# Nanobody edits against a helical face of TnpV

The nanobody covered a largely helical face of the TnpV protein from Bacillota. Phenylalanine, leucine, alanine and isoleucine side chains formed a hydrophobic strip along this surface, bordered by lysines.

Target sequence: MKRKTKKINNHYVVDEIINHDENGYSGEAIELLAKFENYYEDLVSRQEAIIKEMDKLKAENKTNTVKFKQLFANKLNNSANLLILKQFGIH

Starting nanobody (VHH) sequence: QVQLQESGGGLVQAGGSLRLSCAASGSISGVNLLGWYRQAPGKQREFVAISIEGEIEYAGSVKGRFTISRDNAKNTVYLQMNSLEPEDTAVYYCNVLKNARFYWGQGTQVTVSA

Structure prediction before any mutation:
């Protein structure tokens, strides 16, 4: 992955061409930012879905099942990714 | 670099209690993912009790019998284990996520006799 930003005087800038039209701003740096945003939103959305399914299995007294253990492992992985992103100020 | 050292394991009869301690070499007050895992001979390591941003989850097999807690002033994580059963026999490990890395202790043996 090629870095799209550089630091100048305590601010990050993109020194690649950013296009502007009636729909907004576009460019390679914008496309990369959108990919990071999509990844973050996927983690959040997936975590919400996992929690709901785990809560359903808890209410059904099915916490000793393979399905519940797999959901919890996925919850842990997604939580770790979100917490690591948070340590970089992404939240 | 965080070093974790578990202690408090040992041999106990069924129905007994043990309190495991996990001492960290640095502050854990900002740690938002930590917990206890165990591995019995010939089995995969499994979660026991996990704290994620203060929300606690227990494995179904230990819920109601085990309690995770922490003392930030002592940089220590605890696992209170009550009503122990022979099936709880395992090496118990603690871990934390700090500085974007997972750290594991070396483990402490818990053996529960019938």

Residues are numbered sequentially along each chain, not by an antibody scheme. At the start, the binder's Phe47, Ile50 and Glu57 met target Phe72, while its Asn32, Leu33, Leu97, Ala100 and Phe102 covered the stretch from Ser79 to Gln87. Salt bridges linked binder Glu57 to target Lys58 and Lys75, and binder Glu53 to target Lys86.

All structures and outcomes were computed, not measured, with each effect judged by comparing predicted interfaces. Each design was made from the baseline, meaning the best design up to that point, and compared with it. Edits always refer to the binder.

## 1. L33I/A100F

For L33I/A100F, predicted binding to the target was lower. In CDR1, Leu33 had touched target Ser79, Ala80 and Leu83. In CDR3, Ala100 had rested against target Ile84, with a backbone hydrogen bond to Gln87. Both replacements were hydrophobic, but the variant could not be placed reliably, so contacts offered no explanation. The starting nanobody remained the baseline.

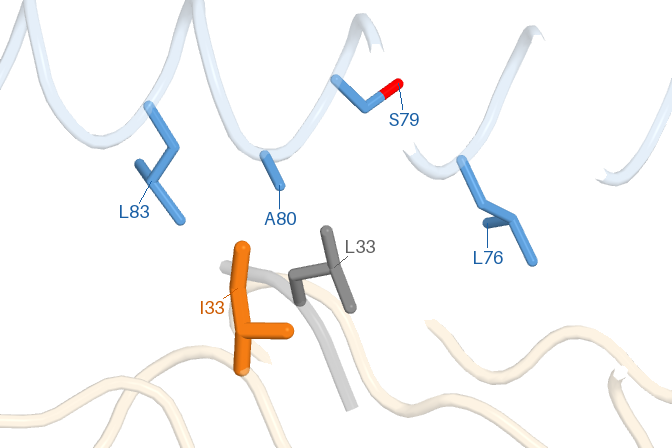
L33I near target Leu76, Ser79, Ala80 and Leu83, with the old side chain gray, the new one orange and target residues blue. Dashes in these pictures mark polar contacts in a single prediction; a bond that most other predictions lack is treated as absent in the text.

## 2. N32S/L33R

The N32S/L33R form of the binder was predicted to grip the target less tightly. Both original CDR1 residues had leaned on target Leu83. No dependable pose emerged, although a long, charged arginine was plausibly a poor match for the mostly nonpolar patch under position 33. Neither edit was kept.

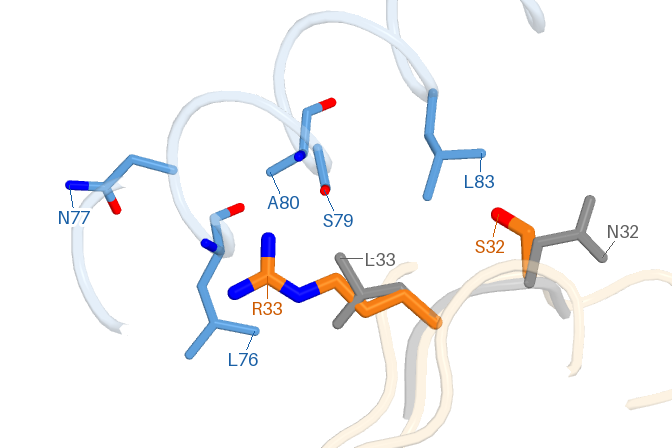
L33R and N32S near target Leu76, Ser79, Ala80 and Leu83, with the variant laid onto the earlier design's pose.

## 3. L33I/I50V/L97F

Following L33I/I50V/L97F, the modelled complex was far more stable. Ile33 kept the leucine's contacts and added target Leu76. The smaller Val50 in CDR2 still met target Phe72, and Phe97 in CDR3 covered Ala80, Leu83 and Ile84, as Leu97 had.

Elsewhere, binder Phe47 gained target Lys69, Glu57 reached target Met54, and Ile52 traded target Ser79 for Phe72. Binder Glu53 lost both Leu83 and its salt bridge to Lys86. A closer hydrophobic fit may have outweighed those losses, though no single edit could be credited. This design became the baseline.

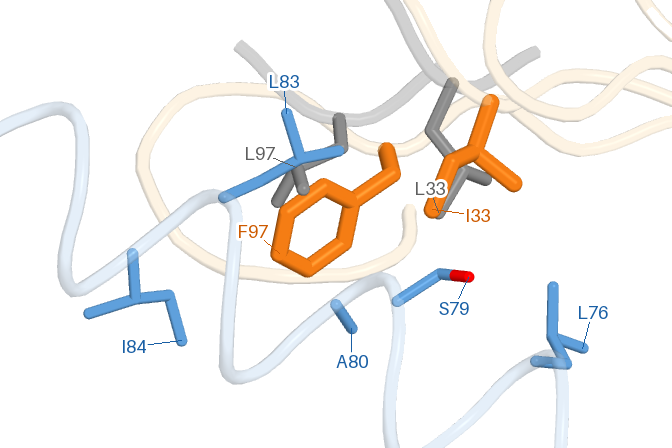
L33I and L97F near target Leu76, Ser79, Ala80, Leu83 and Ile84.

## 4. I33V/E57D

In the model, I33V/E57D appeared to leave the binder much worse at binding the target. Ile33 had spanned target Leu76 to Leu83, while Glu57 in CDR2 had lain against Met54, Phe68 and Phe72 and paired with Lys58. Each edit removed one carbon while preserving the chemistry. Lost reach was a possible cause, but there was no trustworthy pose to check. The baseline stood.

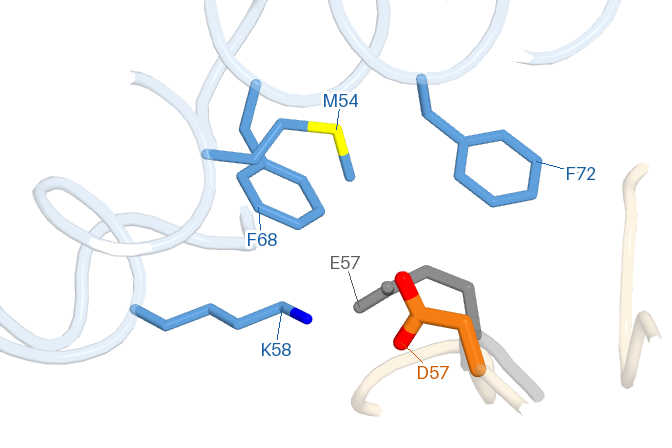
E57D near target Met54, Lys58, Phe68 and Phe72.

## 5. N32D/V50I

With N32D/V50I, expected binding fell sharply. N32D put a negative charge where the binder had touched target Leu83, and V50I restored the larger starting residue beside Phe72. The complex could not be modelled with confidence. Either an unpaired charge or crowding might have been responsible, and both edits were dropped.

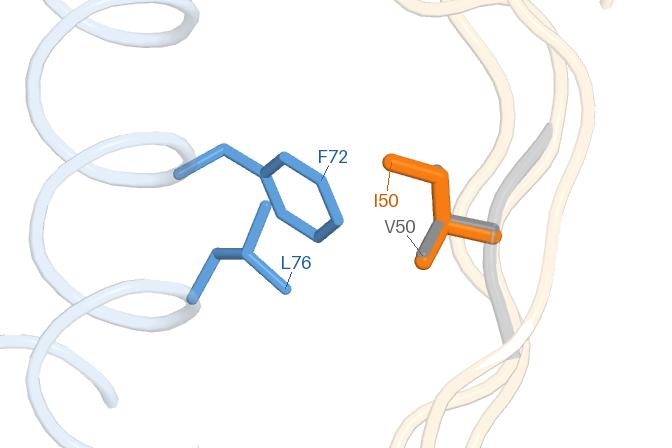
V50I near target Phe72 and Leu76.

## 6. N32M/A100F

The N32M/A100F binder had a tighter predicted grip on the target. Met32 kept the contact with target Leu83, now through a nonpolar side chain. Ala100 had reached only target Ile84 in the baseline, whereas Phe100 also met Gln87 and Phe88. Binder Glu53 regained Leu83. Wider hydrophobic coverage was a likely reason for the gain, and the pair entered the baseline.

L33I and A100F, unfavorable together in design 1, were now both present. Their effect seemed to depend on the residues around them.

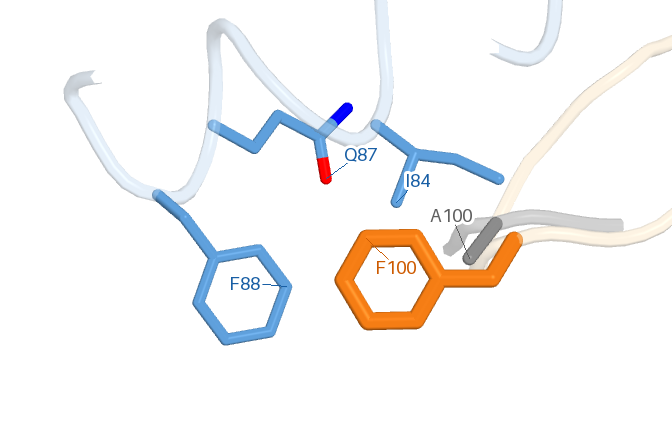
A100F near target Ile84, Gln87 and Phe88.

## 7. E53F/F97L

After E53F/F97L, the computed complex was much less stable. In CDR2, Phe53 kept the glutamate's contact with target Leu83 and added Ser79. Phe97 had been touching target Ala80 and Ile84, but Leu97 reached only Ala80. The ring at 97 may therefore have mattered for covering Ile84, although E53F could also have done harm. The baseline was unchanged.

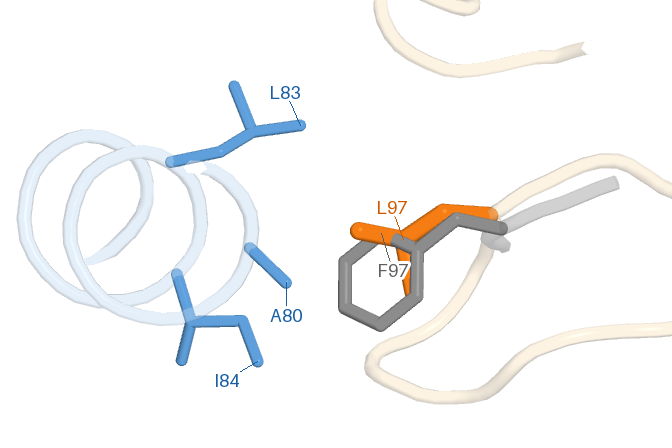
F97L near target Ala80, Leu83 and Ile84.

## 8. M32R/I52M/E57P

M32R/I52M/E57P left the binder far worse at binding in the prediction. Arginine brought charge to the contact with target Leu83, and flexible methionine replaced the branched Ile52 against Phe72 and Leu76. Proline removed the acid that had paired with target Lys58 and may have strained the backbone. With no credible pose, these possibilities could not be separated, and the edits were discarded.

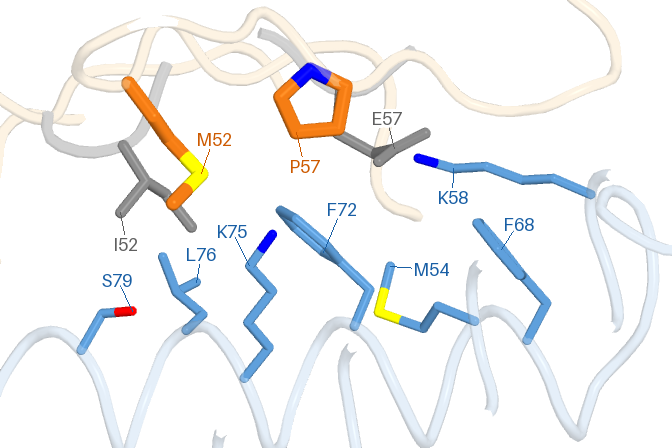
I52M and E57P near target Met54, Lys58, Phe72 and Leu76, with the variant laid onto the earlier design's pose.

## 9. I33T/E53N/F100H

For I33T/E53N/F100H, predicted binding was far lower. Ile33 and Glu53 had shared target Leu83, and Phe100 had covered Ile84, Gln87 and Phe88. The variant's placement was uncertain. Threonine and histidine roughly echoed the shapes they replaced but were more polar, which may have suited the hydrophobic strip poorly. Nothing was carried forward.

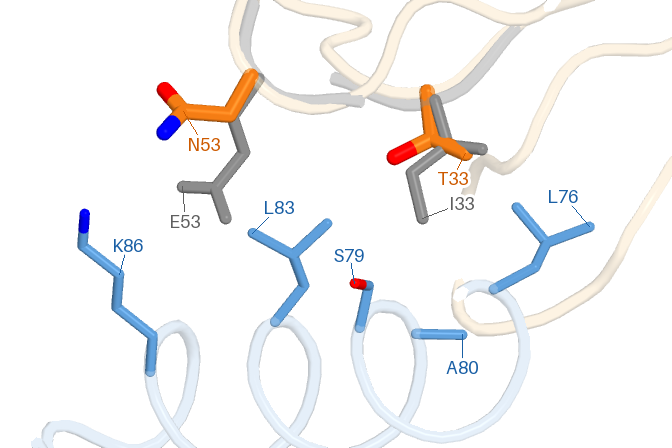
I33T and E53N near target Leu76, Ser79, Leu83 and Lys86, with the variant laid onto the earlier design's pose.

## 10. I33Q/F97Y/F100W

The I33Q/F97Y/F100W form was expected to hold the target far less tightly. The original side chains had together covered the target from Leu76 to Phe88. Each replacement added a polar group, and those at 97 and 100 added bulk too. Burying these groups without partners could have been costly, but no reliable pose showed where they went. The baseline was retained.

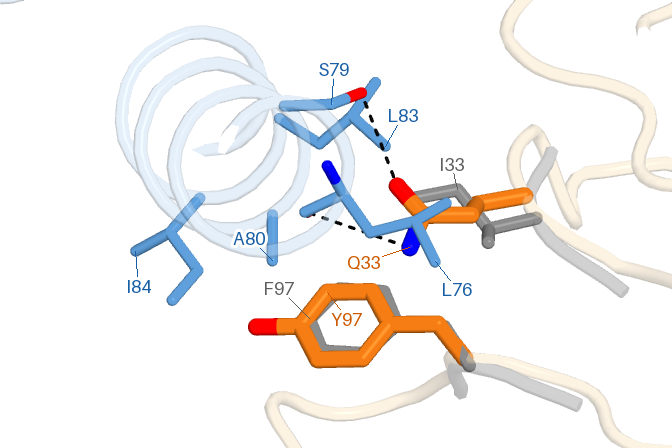
I33Q and F97Y near target Leu76, Ser79, Ala80, Leu83 and Ile84.

## 11. V50L/E57I/F100N

Following V50L/E57I/F100N, the predicted stability of the complex dropped steeply. Leucine enlarged the side chain facing target Phe72, isoleucine could not form a salt bridge with Lys58, and asparagine replaced the ring beside Ile84 and Phe88. Any of these might have hurt, and the model found no convincing arrangement. The edits were set aside.

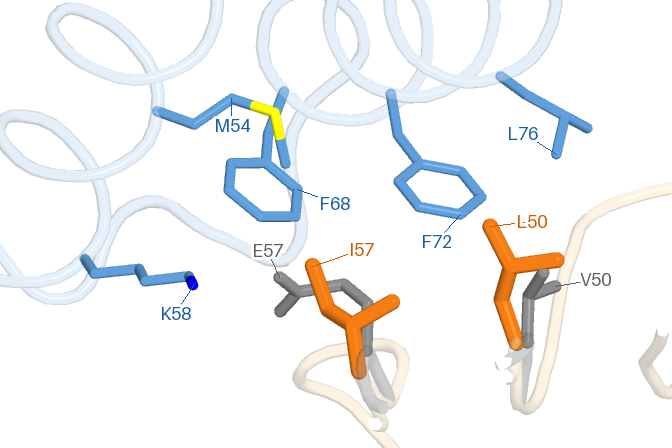
E57I and V50L near target Met54, Lys58, Phe68 and Phe72, with the variant laid onto the earlier design's pose.

## 12. I52G/E57S

In the model, I52G/E57S made the binder much poorer at binding the target. Gly52 only grazed target Phe72 and Leu76, where isoleucine had packed. Ser57 kept Phe72 and hydrogen-bonded to the backbone of target Lys69, but lost Met54, Phe68 and the Lys58 salt bridge.

The pose shifted. Binder Phe47 gained target Gln70 and Ala73, and Val50 also met Ala73, while Ile33 came off Ser79, Ala80 and Leu83. This suggested that the larger CDR2 side chains had helped keep CDR1 in position. The baseline stayed.

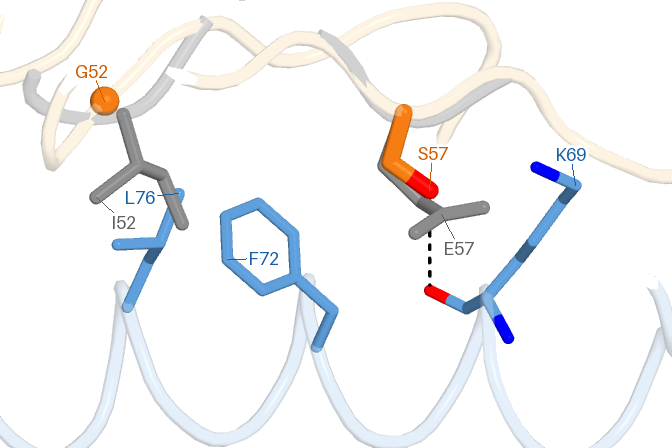
E57S and I52G near target Lys69, Phe72 and Leu76, with the old binder laid onto the new pose.

## 13. I33W/I52V/E55D

With I33W/I52V/E55D, computed binding was much weaker. Trp33 touched the same target residues as isoleucine, while Val52 lost Phe72 and only brushed Leu76, Ser79 and Leu83. In CDR2, Glu55 had made no lasting contact, but Asp55 formed a salt bridge with target Lys75.

Binder Phe47 gained target Ala73 and Leu76, and Val50 also reached Leu76. In CDR3, however, Phe97 lost target Ala80, Phe100 lost Ile84 and Phe102 lost Leu76. The bulky tryptophan may have propped that loop away from the helix. The design was not adopted.

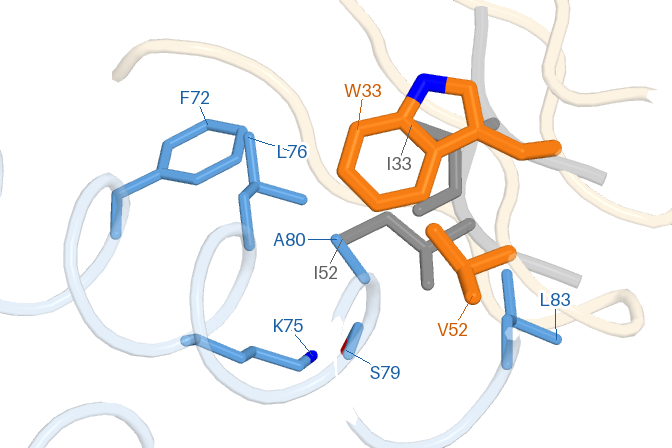
I33W and I52V near target Phe72, Leu76, Ser79, Ala80 and Leu83.

## 14. M32F/I33T/F100I

The M32F/I33T/F100I binder had a far looser predicted grip. A rigid ring replaced methionine beside target Leu83, threonine again brought a hydroxyl to position 33, and isoleucine shortened the side chain that had reached Gln87 and Phe88. No pose was secure enough to reveal the cause, and the baseline held.

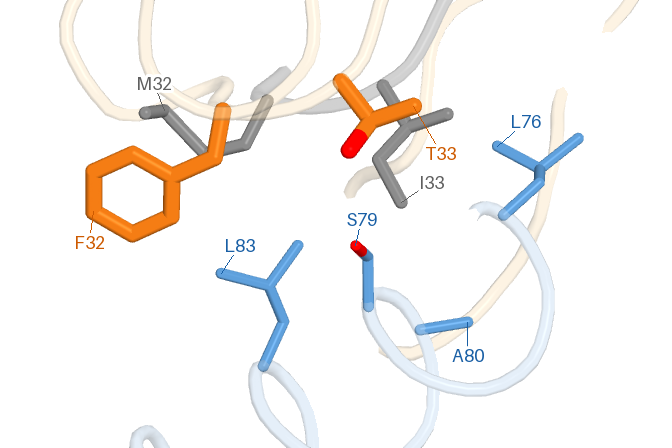
I33T and M32F near target Leu76, Ser79, Ala80 and Leu83.

## 15. I33P/E53Y/E57S

After I33P/E53Y/E57S, the complex was predicted to be far less stable. Proline may have distorted CDR1 where Ile33 had met the helix. Tyrosine added bulk beside target Leu83, and serine again removed the acid facing Lys58. The binder's position was unresolved, leaving these explanations tentative. None of the edits was retained.

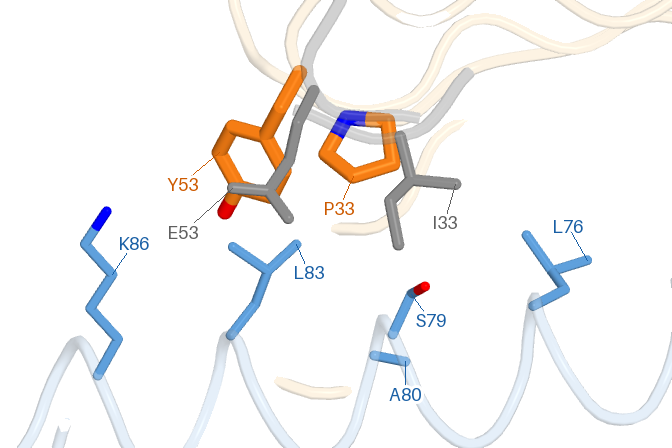
I33P and E53Y near target Leu76, Ser79, Leu83 and Lys86, with the variant laid onto the earlier design's pose.

## 16. E53A/F97Y

E53A/F97Y appeared to leave the modelled binder far worse at binding. Ala53 lost the contact with target Leu83 and made no lasting replacement. Tyr97 kept target Ala80 but lost Ile84, and binder Phe102 slipped off Ala80. As in design 7, a large drop accompanied lost contact between position 97 and Ile84, but both designs also changed position 53. The baseline remained.

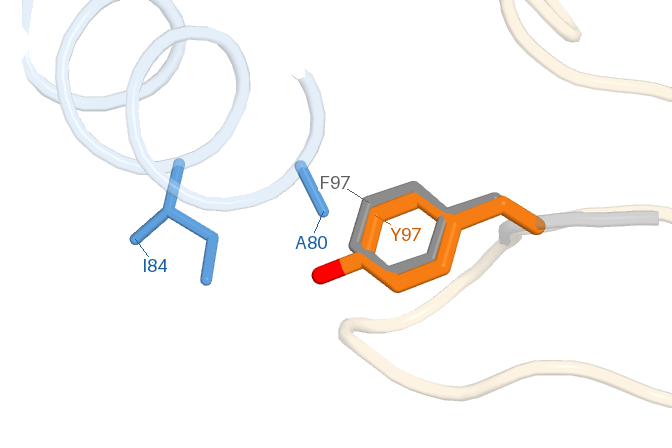
F97Y near target Ala80 and Ile84.

## 17. I52L/E57Y/F97I

For I52L/E57Y/F97I, expected binding was much lower. Leucine changed the branching against target Phe72 and Leu76, tyrosine removed the charge that had paired with Lys58, and isoleucine replaced the ring over Ala80 and Ile84. No reliable pose was available to tell these effects apart, and the edits were not kept.

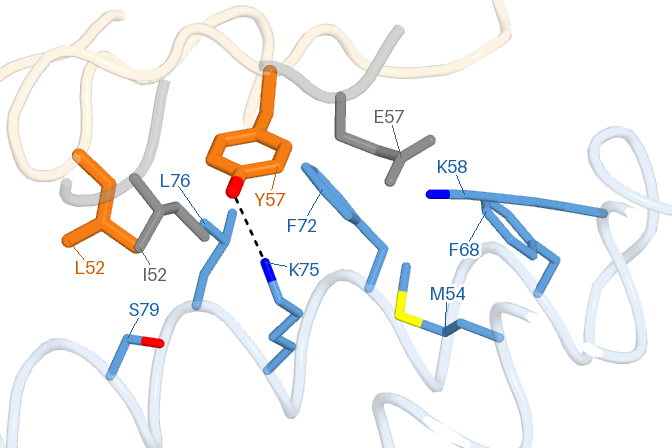
E57Y and I52L near target Met54, Lys58, Phe68, Phe72 and Leu76.

## The best design and what the target wants

Design 6 was the best overall, carrying N32M/L33I/I50V/L97F/A100F relative to the start. Its predicted binding was far better than the starting nanobody's, and its interface was modelled with moderate confidence.

Final sequence: QVQLQESGGGLVQAGGSLRLSCAASGSISGVMILGWYRQAPGKQREFVAVSIEGEIEYAGSVKGRFTISRDNAKNTVYLQMNSLEPEDTAVYYCNVFKNFRFYWGQGTQVTVSA

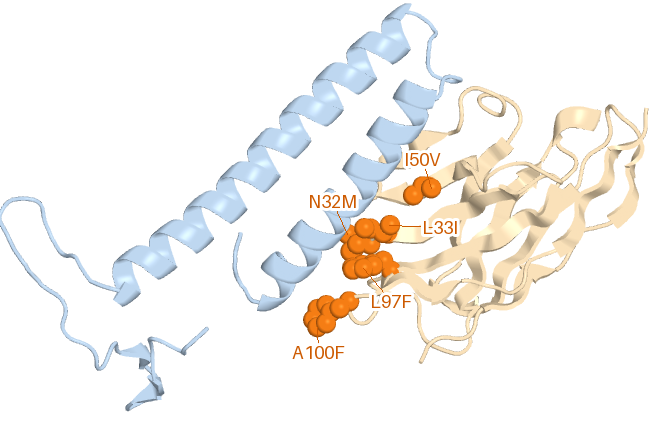
The whole final complex, with the target pale blue, the binder pale orange and side chains that differ from the start shown as orange spheres.

Because edits always came in groups, preferences at single positions were inferences. The predictions favored continuous, well-fitted hydrophobic cover along the helix. In CDR1, this meant a medium-sized, branched Ile33 across target Leu76, Ser79, Ala80 and Leu83, with nonpolar Met32 beside Leu83. In CDR3, phenylalanines at 97, 100 and 102 together covered target Leu76, Ala80, Ile84, Gln87 and Phe88.

Around target Phe72, the favored binder set was aromatic Phe47, compact Val50, branched Ile52 and Glu57. That glutamate offered both a carbon chain for packing and a charge for target Lys58, and every design that replaced it fared far worse. Binder Glu53 rested on target Leu83, and framework Glu46 paired with Lys69.

The predictions argued against polar, charged, very bulky or proline residues at 33, shrinking 52 or 57, enlarging 50, and replacing the phenylalanines at 97 and 100. They favored preserving the fit along the whole strip, since a new salt bridge or hydrogen bond did not rescue designs that lost hydrophobic packing.